# Tuning a minibinder against an alpha/beta hydrolase

The target, an alpha/beta hydrolase from Gammaproteobacteria, possibly one domain of it: YPQQKTFDVQKRAYDYTPTPSAEFQAQGKYKYGGADQFIAFLNNELKPEIAKQFPINSQQQSLYGHSFGGLFVLYHFFQKPTAFQRYFAASPSLWFDQGMLFGELEQWQSQKQTVFAMLMTTGGT

The starting minibinder, 67 residues long: HRDGFDWVALRFELLDPDGRRQALVVVVNPDPDGGYDVALKILEAPADESPEDVWRRAEAIARALLQ

Predicted complex (target, then binder):
Amino acid sequence: YPQQKTFDVQKRAYDYTPTPSAEFQAQGKYKYGGADQFIAFLNNELKPEIAKQFPINSQQQSLYGHSFGGLFVLYHFFQKPTAFQRYFAASPSLWFDQGMLFGELEQWQSQKQTVFAMLMTTGGT
Amino acid sequence: HRDGFDWVALRFELLDPDGRRQALVVVVNPDPDGGYDVALKILEAPADESPEDVWRRAEAIARALLQ
């Protein structure tokens, strides 16, 4: 029960983060770097199965995430921007690996985009 | 109460020939055996639902399934 809760936090840290630098991983509390596998699961296994079972509107699919999940949403967007039509990242953990995604975020903000909603909250209290 | 709760959810708007606006929310949980567990919930999704309400409902589902 408490051990399962700790495991869940560790596994989510792995699933939601890109592969970090060796220095960041060595100093990190959790194992990181599972995000590419999670992206593949979502797009190659989960979404096709959902589309078989439910009458989804393929033009209105959204990805949401908070904290490390928010970081994952940004990472997914930079890897496969057309996989979803809306991306919501709340309190994304942009500090991860010395700001590895910050440059991509700035570059994206300077471009014309078909993807729009990026919710970044300051509710860190 | 704290911001450190990590979660990811997917939302799919559903095609509804009966005029009901519904959405499917999918939360992906860690599987102790090294895979992913998936939980689903269908919601009524009125056309004027605010982005804040959409996000709040997704968070509530994630908290219920990840606790």

The binder's first strand pairs with the target strand around Ser62 to His66 through backbone hydrogen bonds. Side chains on one face of the binder's sheet meet a largely hydrophobic target surface, including Phe38, Leu46, Ile50 and the loop from Phe54 to Ile56. On the other face, binder Trp7 and the binder's helix meet target Tyr64.

All structures and effects on binding here are computed predictions, not measurements. Each trial edits the best binder so far, called the template, and is compared with it.

## 1. R11L and V54L

What happens if binder Arg11, in the first strand, and Val54, in the helix, both become leucine?

Result: The modelled interface holds about level, and the template stays. Like arginine, Leu11 bonds to the backbone of target Ser62 and rests on target Tyr64. Binder Leu54 loses valine's contact with that ring.

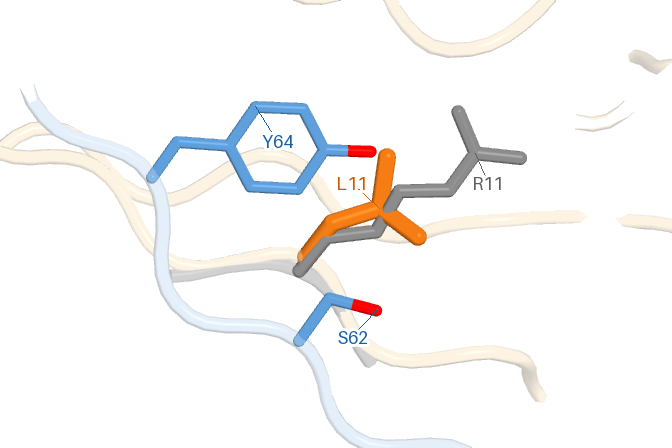
R11L beside target Ser62 and Tyr64, with the old side chain gray, the new one orange and target residues blue. Here and below, any dashes link polar atoms that lie close in one sampled model; the discussion ignores those that don't recur across predictions.

## 2. A62V

Does a branched side chain at binder position 62, in the helix, make a difference?

Result: The modelled interface is essentially unchanged, and the edit is dropped. Neither alanine nor valine makes lasting contact with the target.

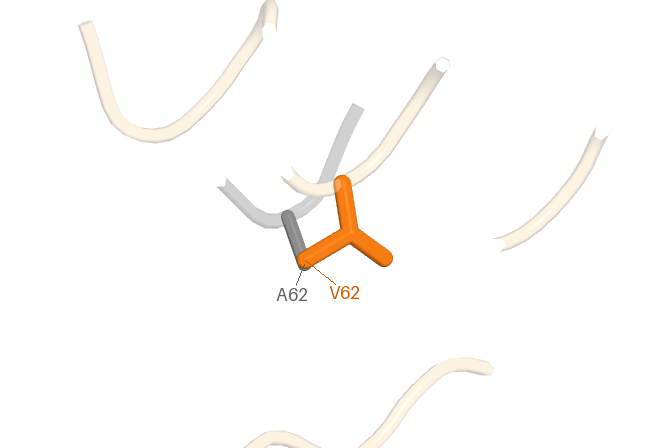
A62V, with no target residue near enough to be drawn.

## 3. R2K and D31E

What about charge-preserving swaps at binder Arg2, in the opening loop, and Asp31, in the second strand?

Result: With no real change in the modelled interface, the template stands. Binder Lys2 grazes target Gly124 instead of Thr125, and binder Glu31 only brushes target Phe7 and Lys11. Both positions appear peripheral.

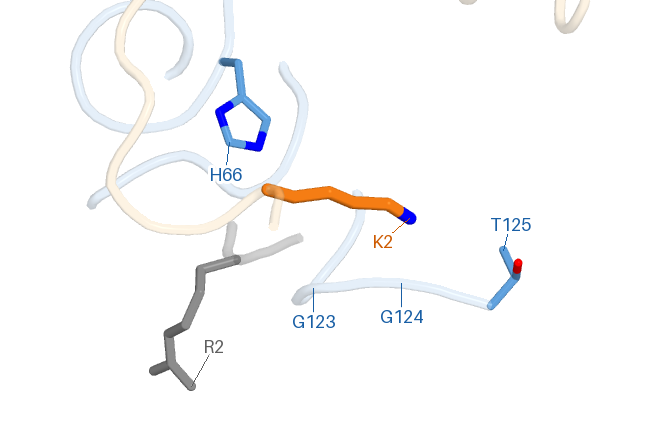
R2K near target His66, Gly124 and Thr125, with the old binder laid onto the new pose.

## 4. L24S

Can a small, polar serine replace Leu24 in the binder's second strand?

Result: The modelled interface deteriorates, so leucine stays. It lies against target Ile50 and Phe54, whereas serine finds no regular partner. Losing that hydrophobic cover is the likely cost.

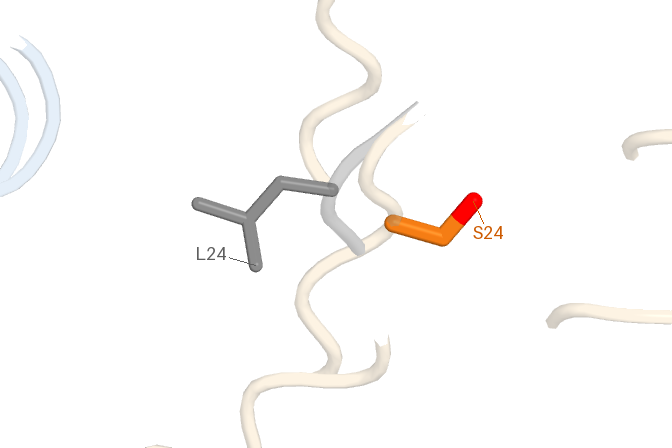
L24S, with the old binder laid onto the new pose and no target residue near enough to be drawn.

## 5. V8K and V26Y

Suppose binder Val8, in the first strand, becomes lysine and Val26, in the second, becomes tyrosine. What follows?

Result: The modelled interface deteriorates sharply, and both edits are dropped. In the template, Val8 nestles among target Tyr16, Phe38, Gly69 and Phe72, while binder Val26 touches target Leu46. The variant cannot be placed reliably, so its contacts are unknown. A buried charge, a crowded ring or both could be responsible.

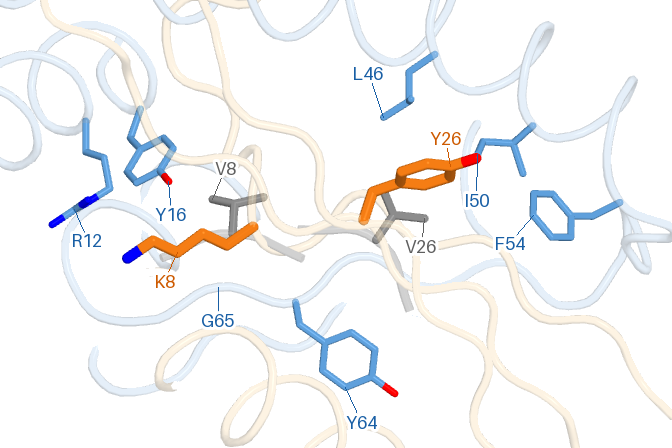
V8K and V26Y laid onto the earlier design's pose, near target residues including Tyr16, Leu46 and Ile50.

## 6. D3E and Y36W

How does the binder fare with a longer acid at loop position 3 and a larger ring at position 36, in its third strand?

Result: Little changes in the modelled interface, and neither edit is kept. Binder Trp36 retains tyrosine's contacts with target Asp15, Phe38 and Phe41 and adds a hydrogen bond to Asp15. Binder Glu3 gives up faint contact with target His66 and Ser67. An added hydrogen bond need not bring a net gain.

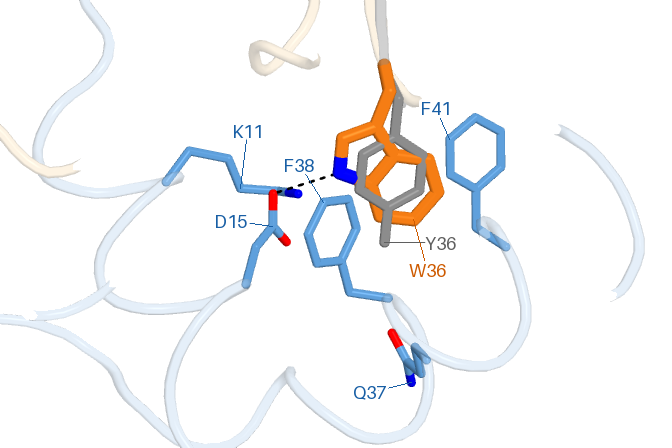
Y36W among target residues including Asp15, Phe38 and Phe41.

## 7. L14F

What does an aromatic ring do in place of Leu14, late in the binder's first strand?

Result: The modelled interface improves, and L14F enters the template. Leucine reaches only target Ile56, while phenylalanine also covers target Phe54 and Pro55. The broad ring probably suits this nonpolar loop well enough to outweigh the backbone hydrogen bonds lost by binder Glu13 and Leu15.

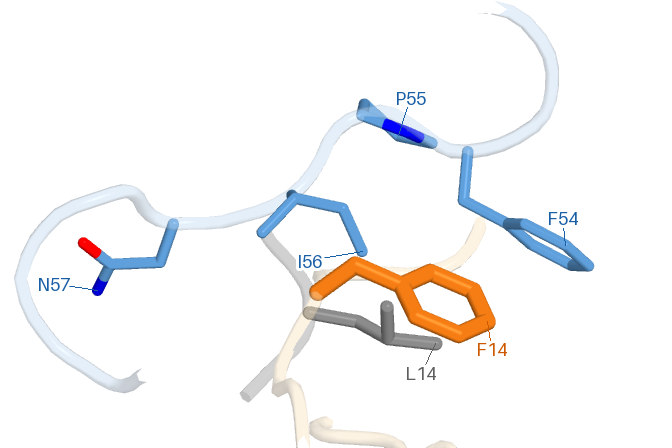
L14F beside target Phe54, Pro55, Ile56 and Asn57.

## 8. F12V and V26I

What if binder Phe12 shrinks to valine while Val26, on the second strand, grows to isoleucine?

Result: This pair makes the modelled interface deteriorate and is discarded. Binder Val12 still meets target Ile56 and Gln61 but no longer reaches Lys47 or Ile50. Binder position 26 switches from target Leu46 to Ile50. The ring's lost reach is a plausible cause, though the edits are not separated.

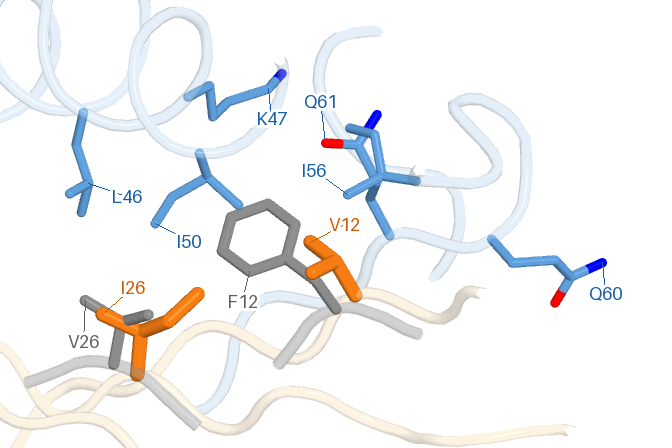
F12V and V26I among target residues including Leu46, Lys47, Ile50 and Ile56.

## 9. I42V

Does trimming a carbon from Ile42, in the binder's third strand, matter?

Result: The modelled interface stays much the same, and the template keeps isoleucine. Its contact with target Phe54 fades to a light touch with valine, apparently at little cost.

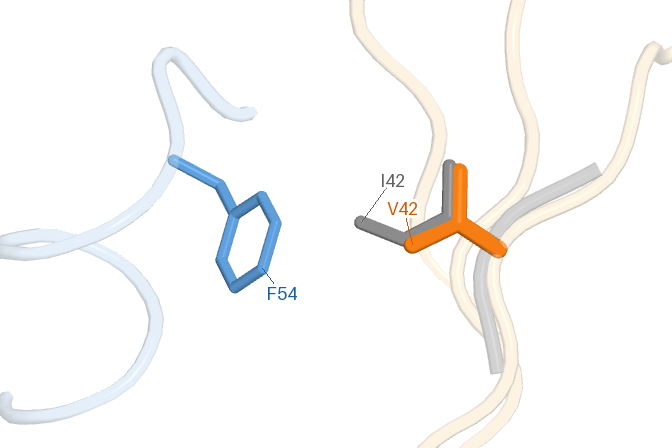
I42V beside target Phe54.

## 10. W55F and A58V

In the binder's helix, what comes of a smaller ring at position 55 and a larger side chain at 58?

Result: Together they improve the modelled interface and join the template. Binder Phe55 keeps tryptophan's contacts with target Tyr64 and Ala90 but leaves Phe88. Binder Val58, like alanine, touches target Tyr64. The pair may fit more snugly around that tyrosine, but neither edit can be credited alone.

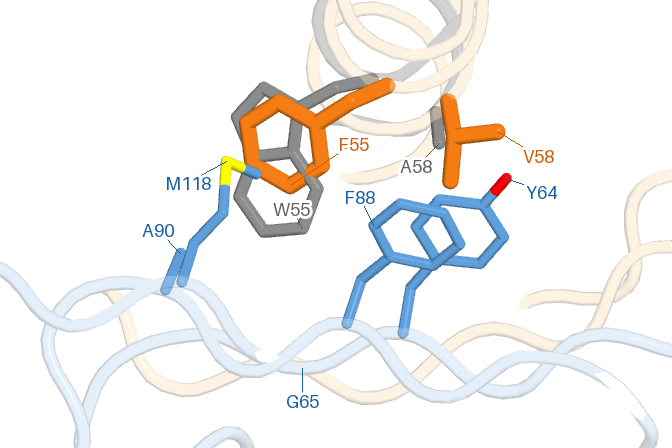
W55F and A58V near target residues including Tyr64, Phe88 and Ala90.

## 11. E13R and Y36D

What happens when binder Glu13, in the first strand, reverses its charge and Tyr36 becomes an acid?

Result: The modelled interface deteriorates, leaving the template as it is. Binder Asp36 loses the ring's contacts with target Asp15, Phe38 and Phe41 and puts a negative charge near Asp15. Binder Arg13 keeps glutamate's contacts and adds a backbone bond to target Gln60. Lost packing and repulsion at position 36 seem the likelier explanation, although that edit is not tested alone.

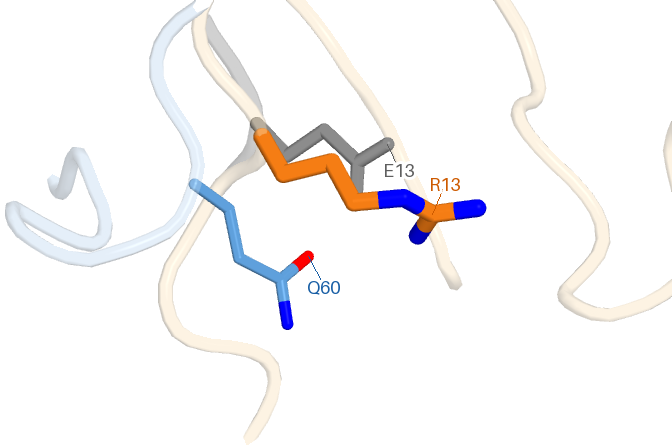
E13R beside target Gln60.

## 12. D48G and V54I

What should we expect from glycine at binder loop position 48, together with isoleucine at helix position 54?

Result: The modelled interface improves, and both edits are carried forward. Position 48 has no lasting target contact either way, and position 54 only skims target Tyr64 before and after. Elsewhere, binder Glu13 regains its backbone bond to target Gln60 while other contacts come and go. The contacts do not clearly explain the gain.

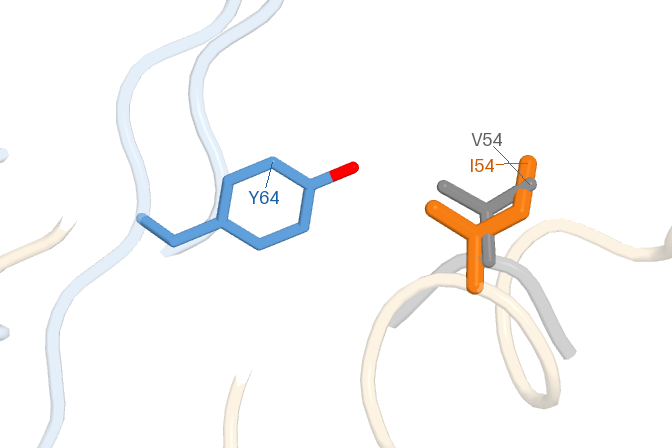
V54I beside target Tyr64.

## 13. R11Y

Binder Arg11 lies against target Tyr64. How does a tyrosine do in its place?

Result: Tyrosine makes the modelled interface deteriorate and is not kept. It preserves the backbone bond to target Ser62 and the Tyr64 contact, and even adds packing against Ser62. Binder Phe12 loses touch with target Lys47, but the cause remains unclear.

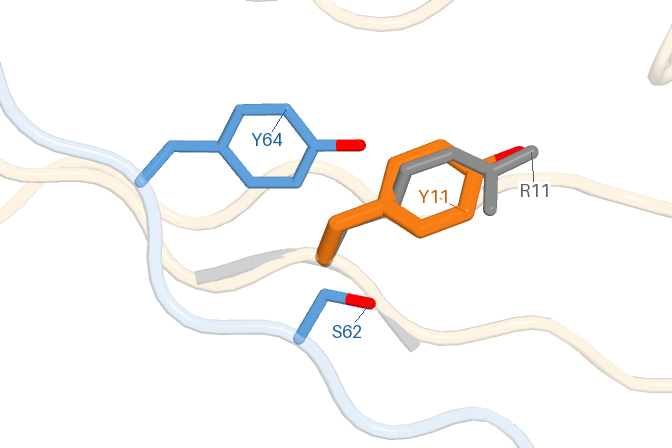
R11Y beside target Ser62 and Tyr64.

## 14. D3E and F5I

How does the binder's opening loop take glutamate at position 3 and isoleucine at position 5?

Result: The modelled interface deteriorates greatly, and the template stands. Position 3 has no settled target contact with either acid. Binder Ile5 keeps the backbone bond to target His66 and now also leans on it, while binder Leu10 and Leu24 lose target Leu46 and Ile50, respectively. D3E also appears in the neutral trial 6, so suspicion falls on F5I, though the local contacts do not explain so large a loss.

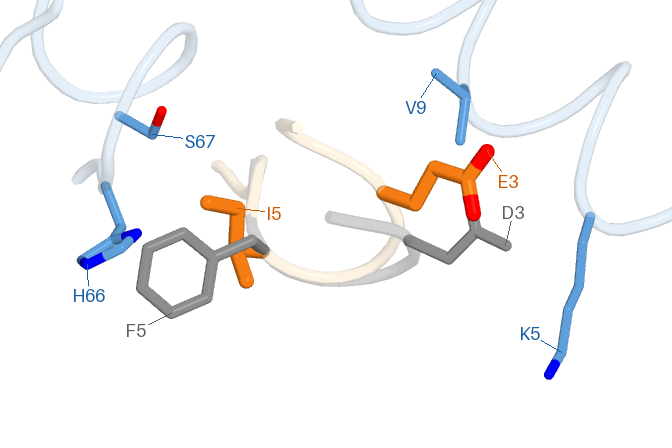
F5I and D3E near target Lys5, Val9, His66 and Ser67.

## 15. F14L

With the helix now altered, what happens if binder position 14 returns to leucine?

Result: The modelled interface deteriorates, so phenylalanine remains. Leucine keeps target Ile56 but lets go of Phe54 and Pro55. This mirrors trial 7 and supports the idea that covering this loop matters.

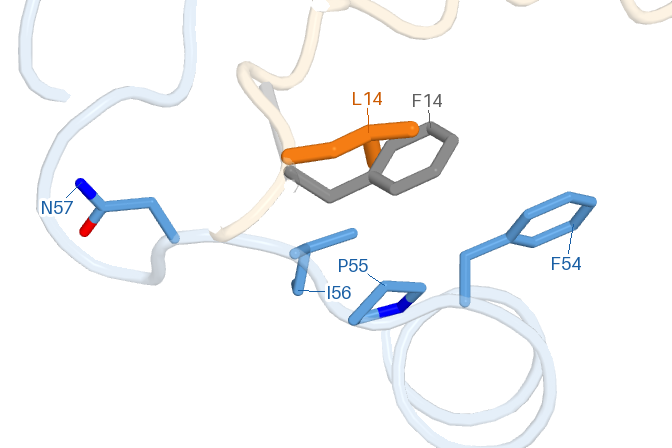
F14L beside target Phe54, Pro55, Ile56 and Asn57.

## 16. R11K

Can lysine, with the same positive charge, stand in for binder Arg11?

Result: With lysine the modelled interface deteriorates, and arginine stays. Contacts with target Ser62 and Tyr64 persist, though binder Glu13 loses its backbone bond to target Gln60. Charge alone seems not to explain the preference, especially as leucine is tolerated alongside V54L in trial 1.

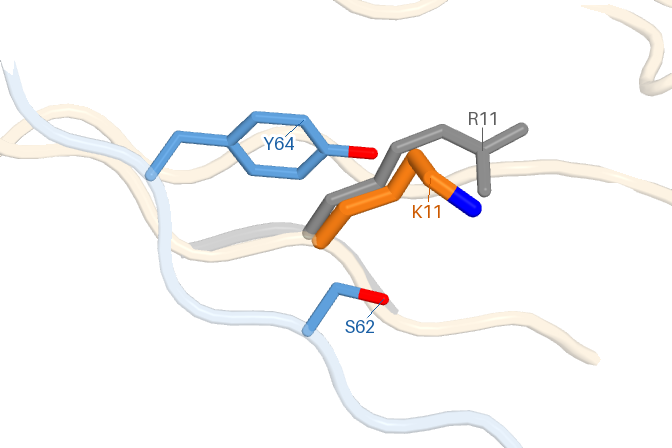
R11K beside target Ser62 and Tyr64.

## 17. R11F and F12V

What if the phenyl ring moves one place along the binder's first strand, leaving valine at position 12?

Result: A large deterioration of the modelled interface follows, and both edits are dropped. Binder Phe11 keeps arginine's contacts, but Val12 again misses target Lys47 and Ile50, and binder Phe14 loses target Ile56. The echo of trial 8 points toward F12V, though R11F may contribute.

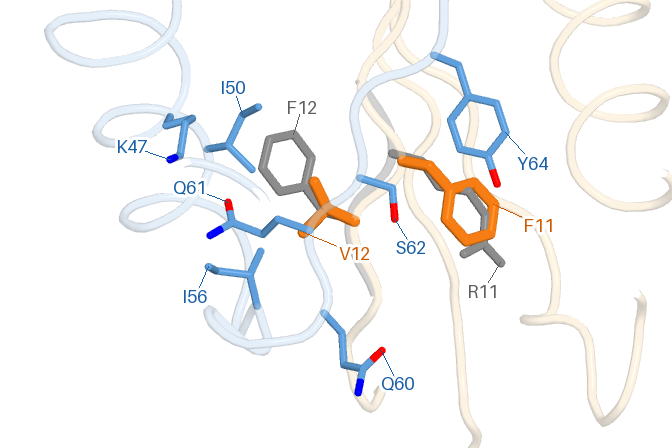
F12V and R11F among target residues including Lys47, Ile50, Ile56 and Tyr64.

## The final design and what the target wants

The best design is the template from trial 12. It carries L14F, D48G, V54I, W55F and A58V, and its modelled interface is confidently predicted and greatly improved over the start.

Its sequence: HRDGFDWVALRFEFLDPDGRRQALVVVVNPDPDGGYDVALKILEAPAGESPEDIFRRVEAIARALLQ

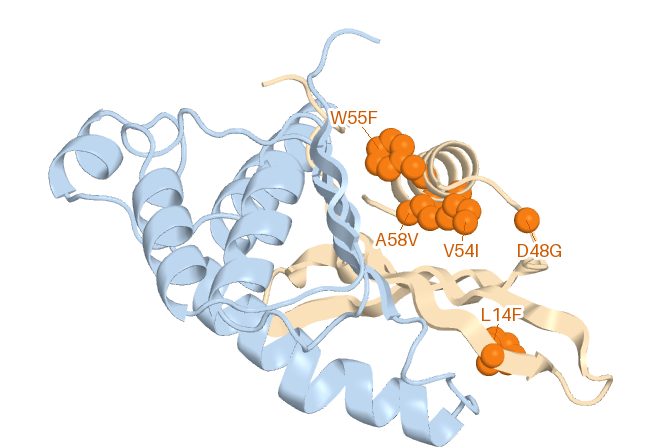
The whole final complex, with the target pale blue, the binder pale orange and side chains that differ from the start as orange spheres.

The predictions favor a binder strand that pairs with target Ser62, Tyr64 and His66, with binder Val8, Leu10 and Phe12 filling the hydrophobic surface alongside. The clearest preferences are phenylalanine at binder position 14, spanning target Phe54 to Ile56, and leucine over serine at binder position 24. At position 11, arginine does better than lysine or tyrosine, for uncertain reasons.

Paired edits give softer guidance. In the binder, they favor rings at positions 12 and 36, Phe55 with Val58 against target Tyr64, and Gly48 with Ile54. They argue against placing an acid beside target Asp15, combining a charge at binder position 8 with bulk at 26, or pairing F5I with D3E in the opening loop.